Interviewer: The target is a DUF2007 domain-containing protein from Planococcaceae: MLFSKHKCLIYTAFGNEKYYRVVNKLIEYGVSYETVSISRPSLNVNFARNNTTQYDIYVKEEDKHKAQQVIHV

The starting nanobody, numbered sequentially along its chain, is: QVQLVESGGGLVQPGGSLRLSCVASGFTFDSYLDNWFRQAPGKEREFVAGVFSKIDFTYYADSVKGRFTVSRDDAKNTVYLQMNSLKPEDTGVYYCKRADLTTQKALWGQGTQVTVSS

Backbone model:
């Protein structure tokens, strides 16, 4: 469930590995987050076998600074 | 009462292999991100490998790619780390960590010692 109107997008991850690394850090440091996932079709028209999910990661506005610090540690 | 218990550590020669186990108890069906971390003396704890419970997705630190394999056995609620071609640099205490993506809380095991020495 998305935070209401007091949320900040802090990271956009393409693919599962980046996504799980980021949320793993948010969880470790106790930062609550919400995720909106979007399945994107491949940009390679002849090789449309790659389906990369986009994950938009939101935190409460009050947690923005902490979240940004945590994801680069 | 939820709990993670690691086992399988020991002393091994360079080039050798070990298989670590992490037995999880008290957990229900849910979305878990299970990880292995390690910590050498005087160093920070570092990520080694991870597996996501909902899909067969695994990921690795660059330093262990091609040598280590993470897997799970859902019937035993156990996560494994197969470590091959071990190097002295792999020495450390290995920890199992489970992040619950629903509650957004994590639990750590107590660790198992791995020593790679000639």

Designer: All structures and binding effects here are computed, not measured.

Interviewer: In the binder's CDR2, F52 rests on target Y20, while L101 in CDR3 grazes Y20, V23, I27 and Y33. Would F52->I + L101->K be a step backward?

Designer: Yes, predicted binding worsens. I52 keeps target Y20 and K101 meets Y19 and Y20, but binder F57 loses Y20. A charge may suit this largely nonpolar patch poorly.

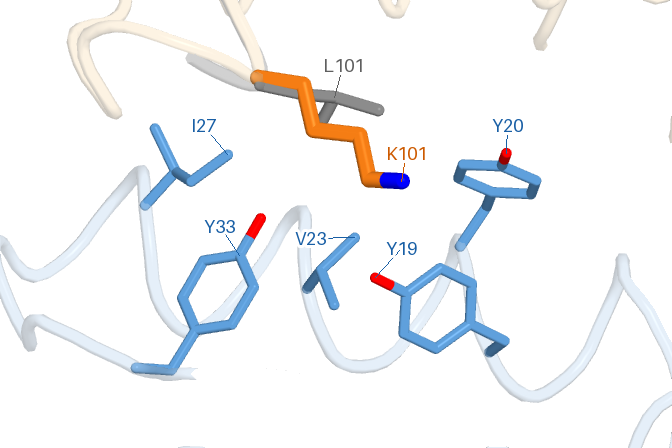
L101->K beside target Y19, Y20, V23, I27 and Y33, with the old side chain gray, the new orange and target residues blue. Only one of the repeated predictions is pictured each time, with dashes for its possible hydrogen bonds; the text follows the consensus of the predictions, so the two can differ.

Interviewer: Binder L33 in CDR1 touches target Y20 and N24; F57 in CDR2 covers N16, E17 and Y20. Categorise L33->V + F57->W: affinity-enhancing, reducing or neutral?

Designer: Affinity-reducing, as modelled. W57 keeps those partners, but V33, probably too short, misses N24. Binder Y60 also loses its backbone hydrogen bond to target R21.

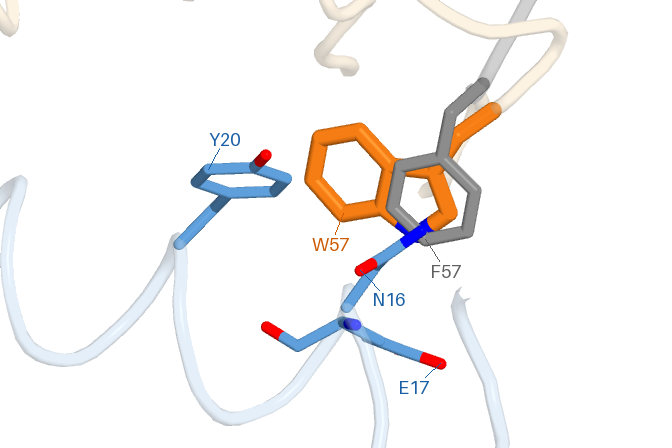
F57->W with target N16, E17 and Y20.

Interviewer: In CDR3, T103 has no steady contact, while Q104 lies against target Y33 and hydrogen-bonds to its backbone. With T103->R + Q104->R, would the complex be more or less stable?

Designer: Far less stable, by prediction, with no reliable binding arrangement. Losing the glutamine's hydrogen bond may be responsible.

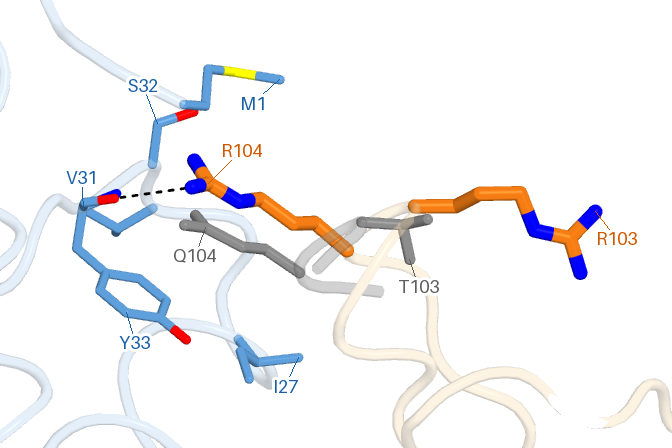
T103->R + Q104->R near target I27, V31, S32 and Y33.

Interviewer: Would L33->V + Q104->P, changing the binder's contacts with target Y20, N24 and Y33, bind less well than the running best?

Designer: Yes, far less well, and the model cannot place it confidently. V33 didn't cause such uncertainty earlier, so I suspect proline, which cannot donate a hydrogen bond.

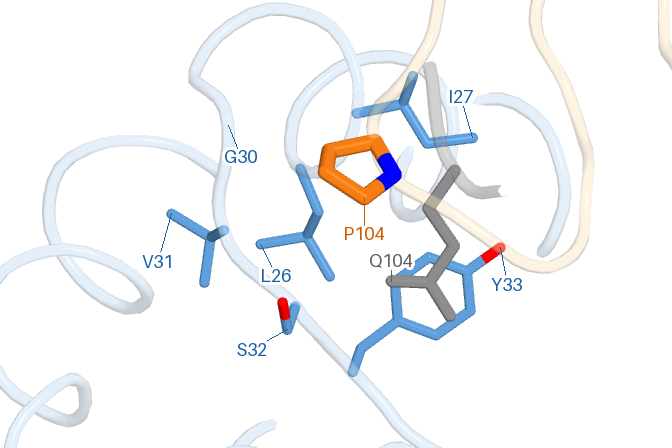
Q104->P laid onto the earlier pose, near target I27, S32 and Y33.

Interviewer: Binder F52 contacts target Y20, and Y59, also in CDR2, spans E17, Y20 and R21. Is F52->L + Y59->F a step backward?

Designer: No, a predicted step forward, making this the running best. Both keep their partners, so contacts don't explain the gain. Shedding the hydroxyl might make position 59 easier to bury, though neither mutation is isolated.

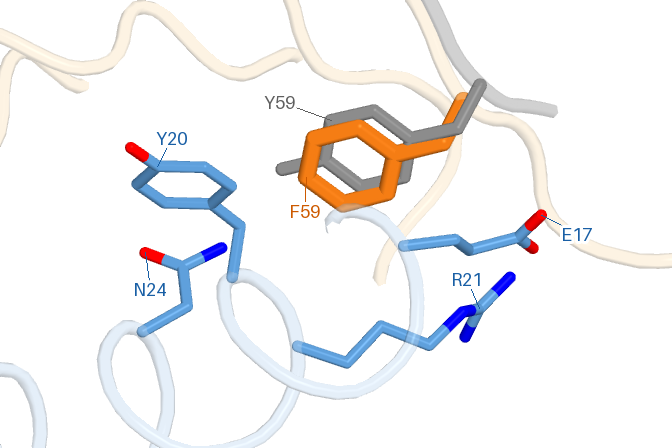
Y59->F with target E17, Y20, R21 and N24.

Interviewer: Binder L52 and F59 now share target Y20, with F59 also on E17 and R21. How would you categorise L52->Q + F59->R?

Designer: Strongly affinity-reducing in the prediction, with no dependable pose. Polar replacements probably strip Y20 of hydrophobic cover, and arginine could repel R21.

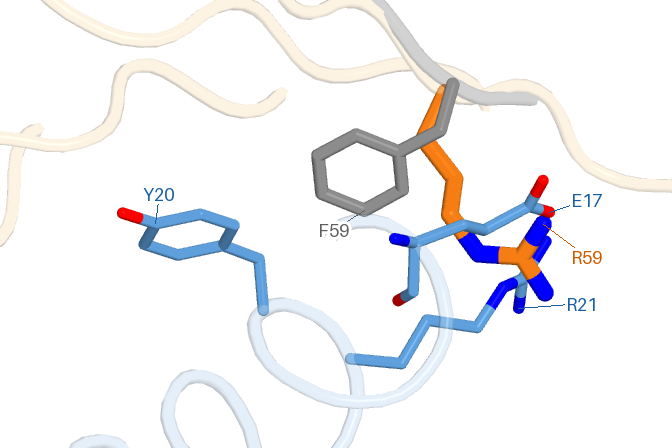
F59->R laid onto the earlier pose, beside target E17, Y20 and R21.

Interviewer: I55 in CDR2 brushes target N16, and Q104 holds Y33. Would I55->N + Q104->W make the complex more or less stable?

Designer: Much less stable, the model suggests, and placement is uncertain. Bulky tryptophan probably cannot reproduce glutamine's bond, though N55 may contribute.

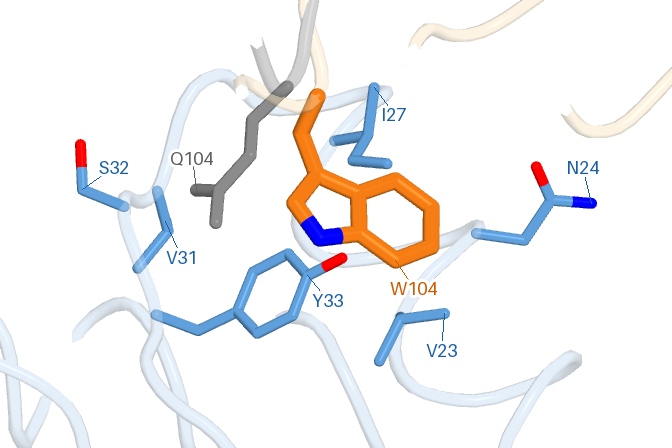
Q104->W laid onto the earlier pose, near target I27, S32 and Y33.

Interviewer: D30 in CDR1 has no lasting contact, and A106 in CDR3 just reaches target I27. Would D30->G + A106->N bind less well than the running best?

Designer: No, it is predicted to bind better, and both mutations carry forward. N106 settles against I27, while G30 makes no steady contact. Asparagine's extra reach plausibly helps, though the glycine could matter indirectly.

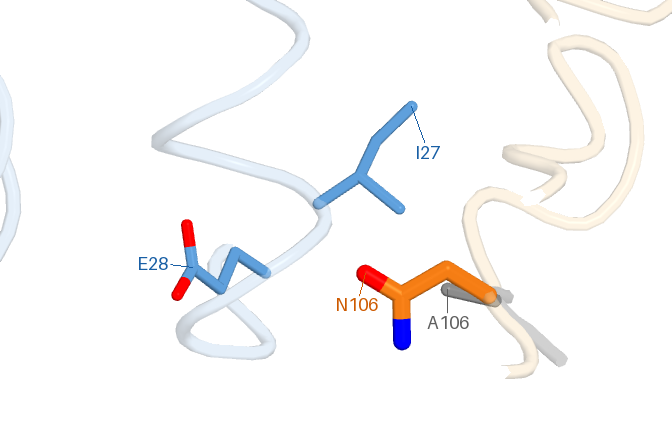
A106->N with target I27 and E28.

Interviewer: Binder L101 skims target Y20, V23, I27 and Y33, while Q104 bonds to Y33. Would L101->R + Q104->D be a setback?

Designer: Yes, a large predicted one, leaving no credible pose. Aspartate is shorter than glutamine and lacks its donor group, while arginine brings charge to a nonpolar patch.

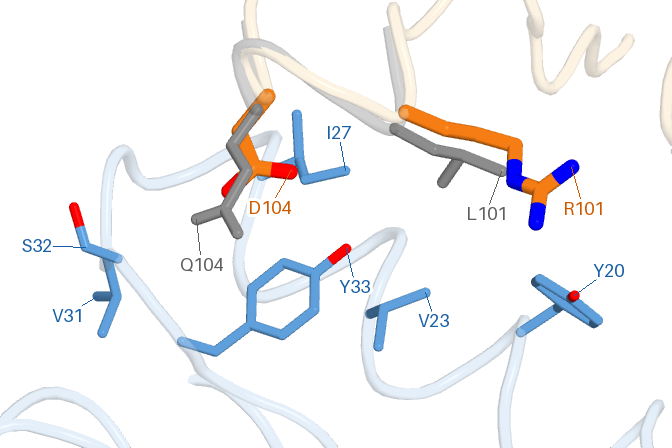
L101->R + Q104->D laid onto the earlier pose, near target Y20, V23, I27 and Y33.

Interviewer: S31 in CDR1 lacks steady contacts; binder F57 lies over target N16, E17 and Y20. Which category fits S31->D + F57->L?

Designer: Affinity-enhancing, as computed, so this becomes the running best. L57 keeps all those partners, and D31 gains none. Binder I55 now rests on N16 and Y20, and L101 on Y20. Perhaps the smaller leucine lets its neighbours close in.

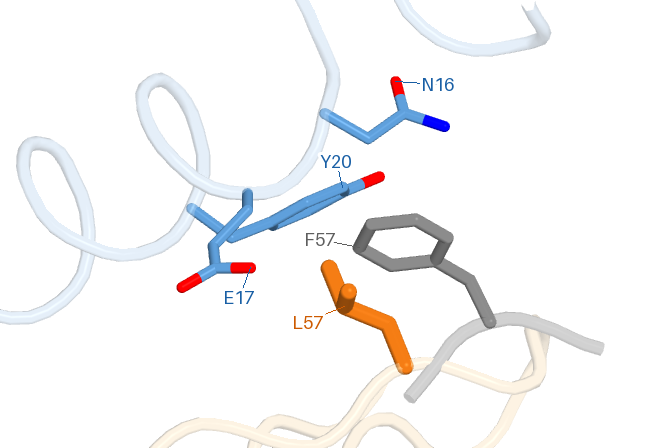
F57->L with target N16, E17 and Y20.

Interviewer: In CDR3, A99 sits against target I27 and L101 against Y20. Does A99->Y + L101->Y give a more or less stable complex?

Designer: Far less stable, by prediction. Both tyrosines touch target I27, with Y99 hydrogen-bonding to Y33 and Y101 to N24. But the pose shifts: binder N35 loses its bond to N24, and L57 leaves N16 and Y20. The rings probably crowd the interface.

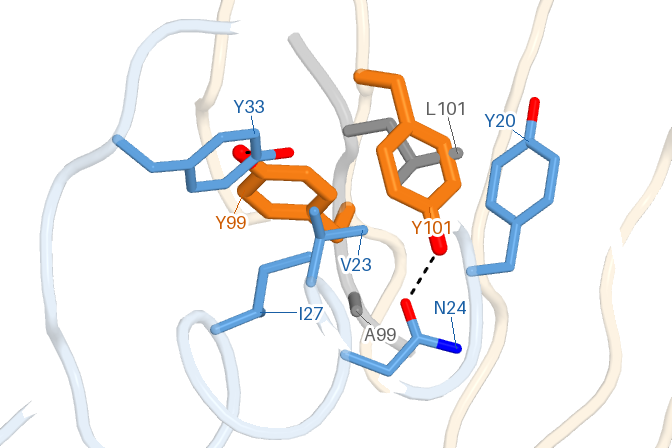
A99->Y + L101->Y among target Y20, V23, N24, I27 and Y33.

Interviewer: Binder A99 touches target I27, and T103 nothing consistently. Would A99->V + T103->R bind less well than the running best?

Designer: Yes, less well in the model. V99 keeps I27, and R103 finds no partner. Binder K97 gains bonds to target N24 and E28, but framework F37 loses E28, and I55 loses N16 and Y20. Even valine may be too bulky here.

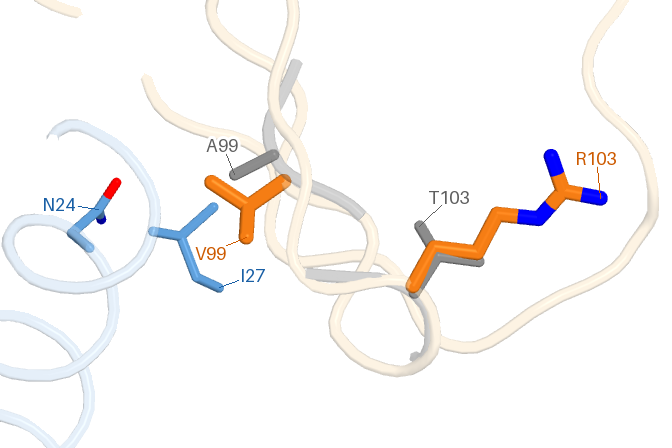
A99->V + T103->R near target N24 and I27.

Interviewer: Binder L57 contacts target N16, E17 and Y20; F59 contacts E17, Y20 and R21. Would L57->V + F59->Y be a step backward?

Designer: Yes, predicted binding worsens. V57 retains only E17 and Y59 only R21, while binder I55 loses Y20 and Y60 its bond to R21. Valine probably lacks the reach, and the hydroxyl may add a cost.

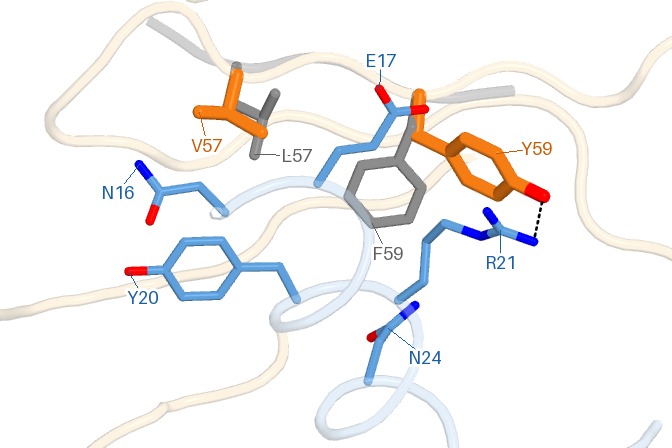
L57->V + F59->Y with target N16, E17, Y20 and R21.

Interviewer: Binder I55 and L57 both touch target N16 and Y20, and L57 also E17. Categorise I55->L + L57->I.

Designer: Predicted affinity-reducing. Both lose Y20 while keeping their other partners. Leucine and isoleucine are isomers, so where the side chain branches seems to matter.

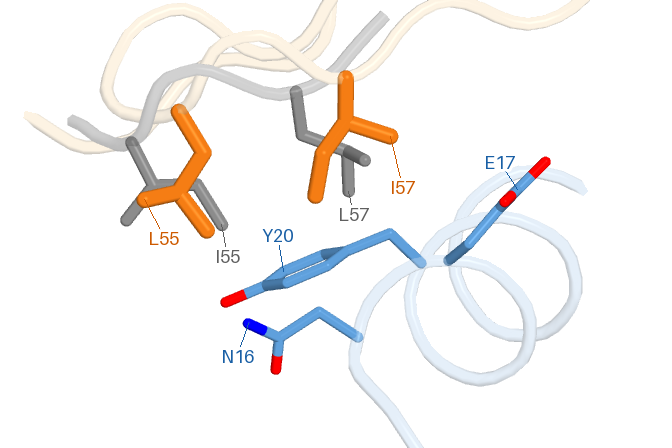
I55->L + L57->I with target N16, E17 and Y20.

Interviewer: N35 in CDR1 hydrogen-bonds to target N24, and F59 spans E17, Y20 and R21. With N35->I + F59->I, is the complex more or less stable?

Designer: Much less stable, as modelled. I35 touches N24 but cannot hydrogen-bond, I59 misses Y20, and binder L57 loses E17. A new bond from binder K97 to N24 apparently cannot compensate.

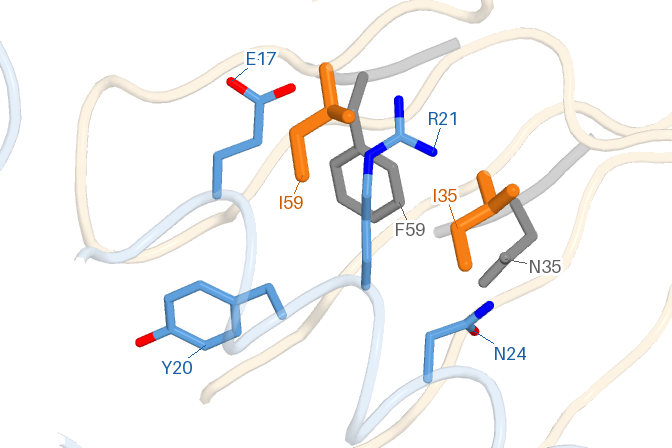
N35->I + F59->I with target E17, Y20, R21 and N24.

Interviewer: Would N35->I + F59->Y, altering those same contacts with target N24, E17, Y20 and R21, bind less well than the running best?

Designer: Yes, far less well, by prediction. Again I35 merely touches N24, and binder Y59 misses Y20. Tyrosine cost less when paired with V57, which points toward the missing N35 bond.

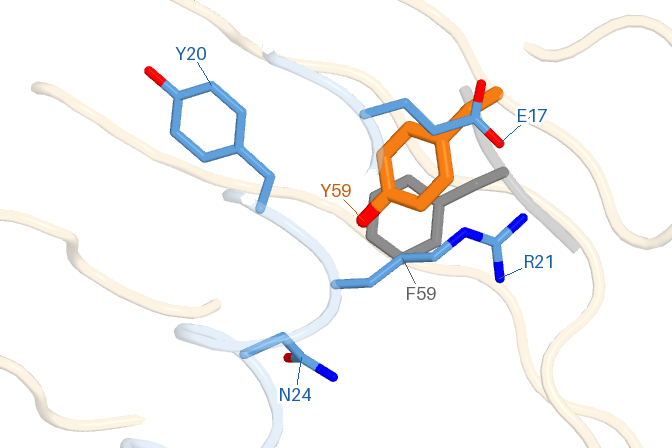
F59->Y with target E17, Y20, R21 and N24.

Interviewer: Binder F59 covers target E17, Y20 and R21, while K97 in CDR3 now only grazes N24 and E28. Is F59->N + K97->R a step backward?

Designer: Yes, a large predicted one, with no trustworthy placement. Small, polar asparagine probably cannot replace the ring, though arginine's share is unknown.

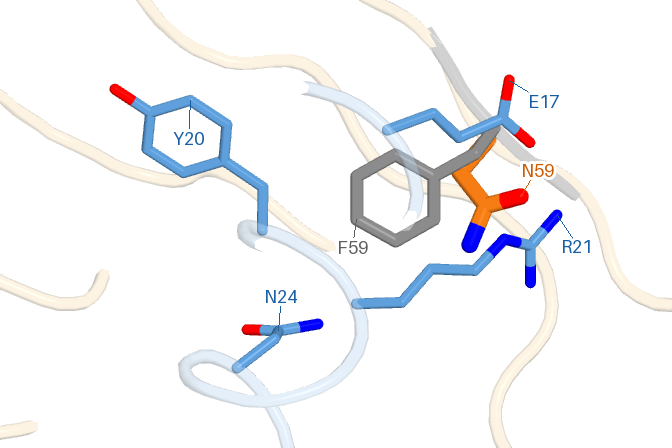
F59->N laid onto the earlier pose, beside target E17, Y20, R21 and N24.

Interviewer: Which design comes out best overall?

Designer: The one carrying D30->G + S31->D + F52->L + F57->L + Y59->F + A106->N, predicted to bind far better than the start, with a confidently modelled interface: QVQLVESGGGLVQPGGSLRLSCVASGFTFGDYLDNWFRQAPGKEREFVAGVLSKIDLTFYADSVKGRFTVSRDDAKNTVYLQMNSLKPEDTGVYYCKRADLTTQKNLWGQGTQVTVSS

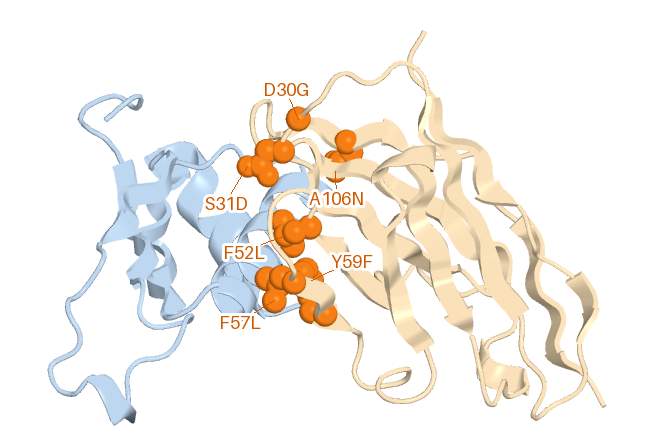
The final complex, target pale blue and binder pale orange, with side chains that differ from the start as orange spheres.

Interviewer: What does this target want from a binder?

Designer: The predictions favor a close hydrophobic fit around the target's helical Y20, supplied by binder L33, L52, I55, L57, F59 and L101. They also favor well-placed amides: binder N35 bonding to target N24, Q104 to the backbone of Y33, and N106, in the final model, to the backbone of I27. Binder position 99, against I27, seems best kept small.

Mutations always come in pairs, so individual credit is inferred. Still, the predictions argue against replacing binder Q104 or N35, enlarging A99, shortening L33 or L57, and putting charged or polar side chains around target Y20. Extra hydrogen bonds don't appear to repay disturbing that fit.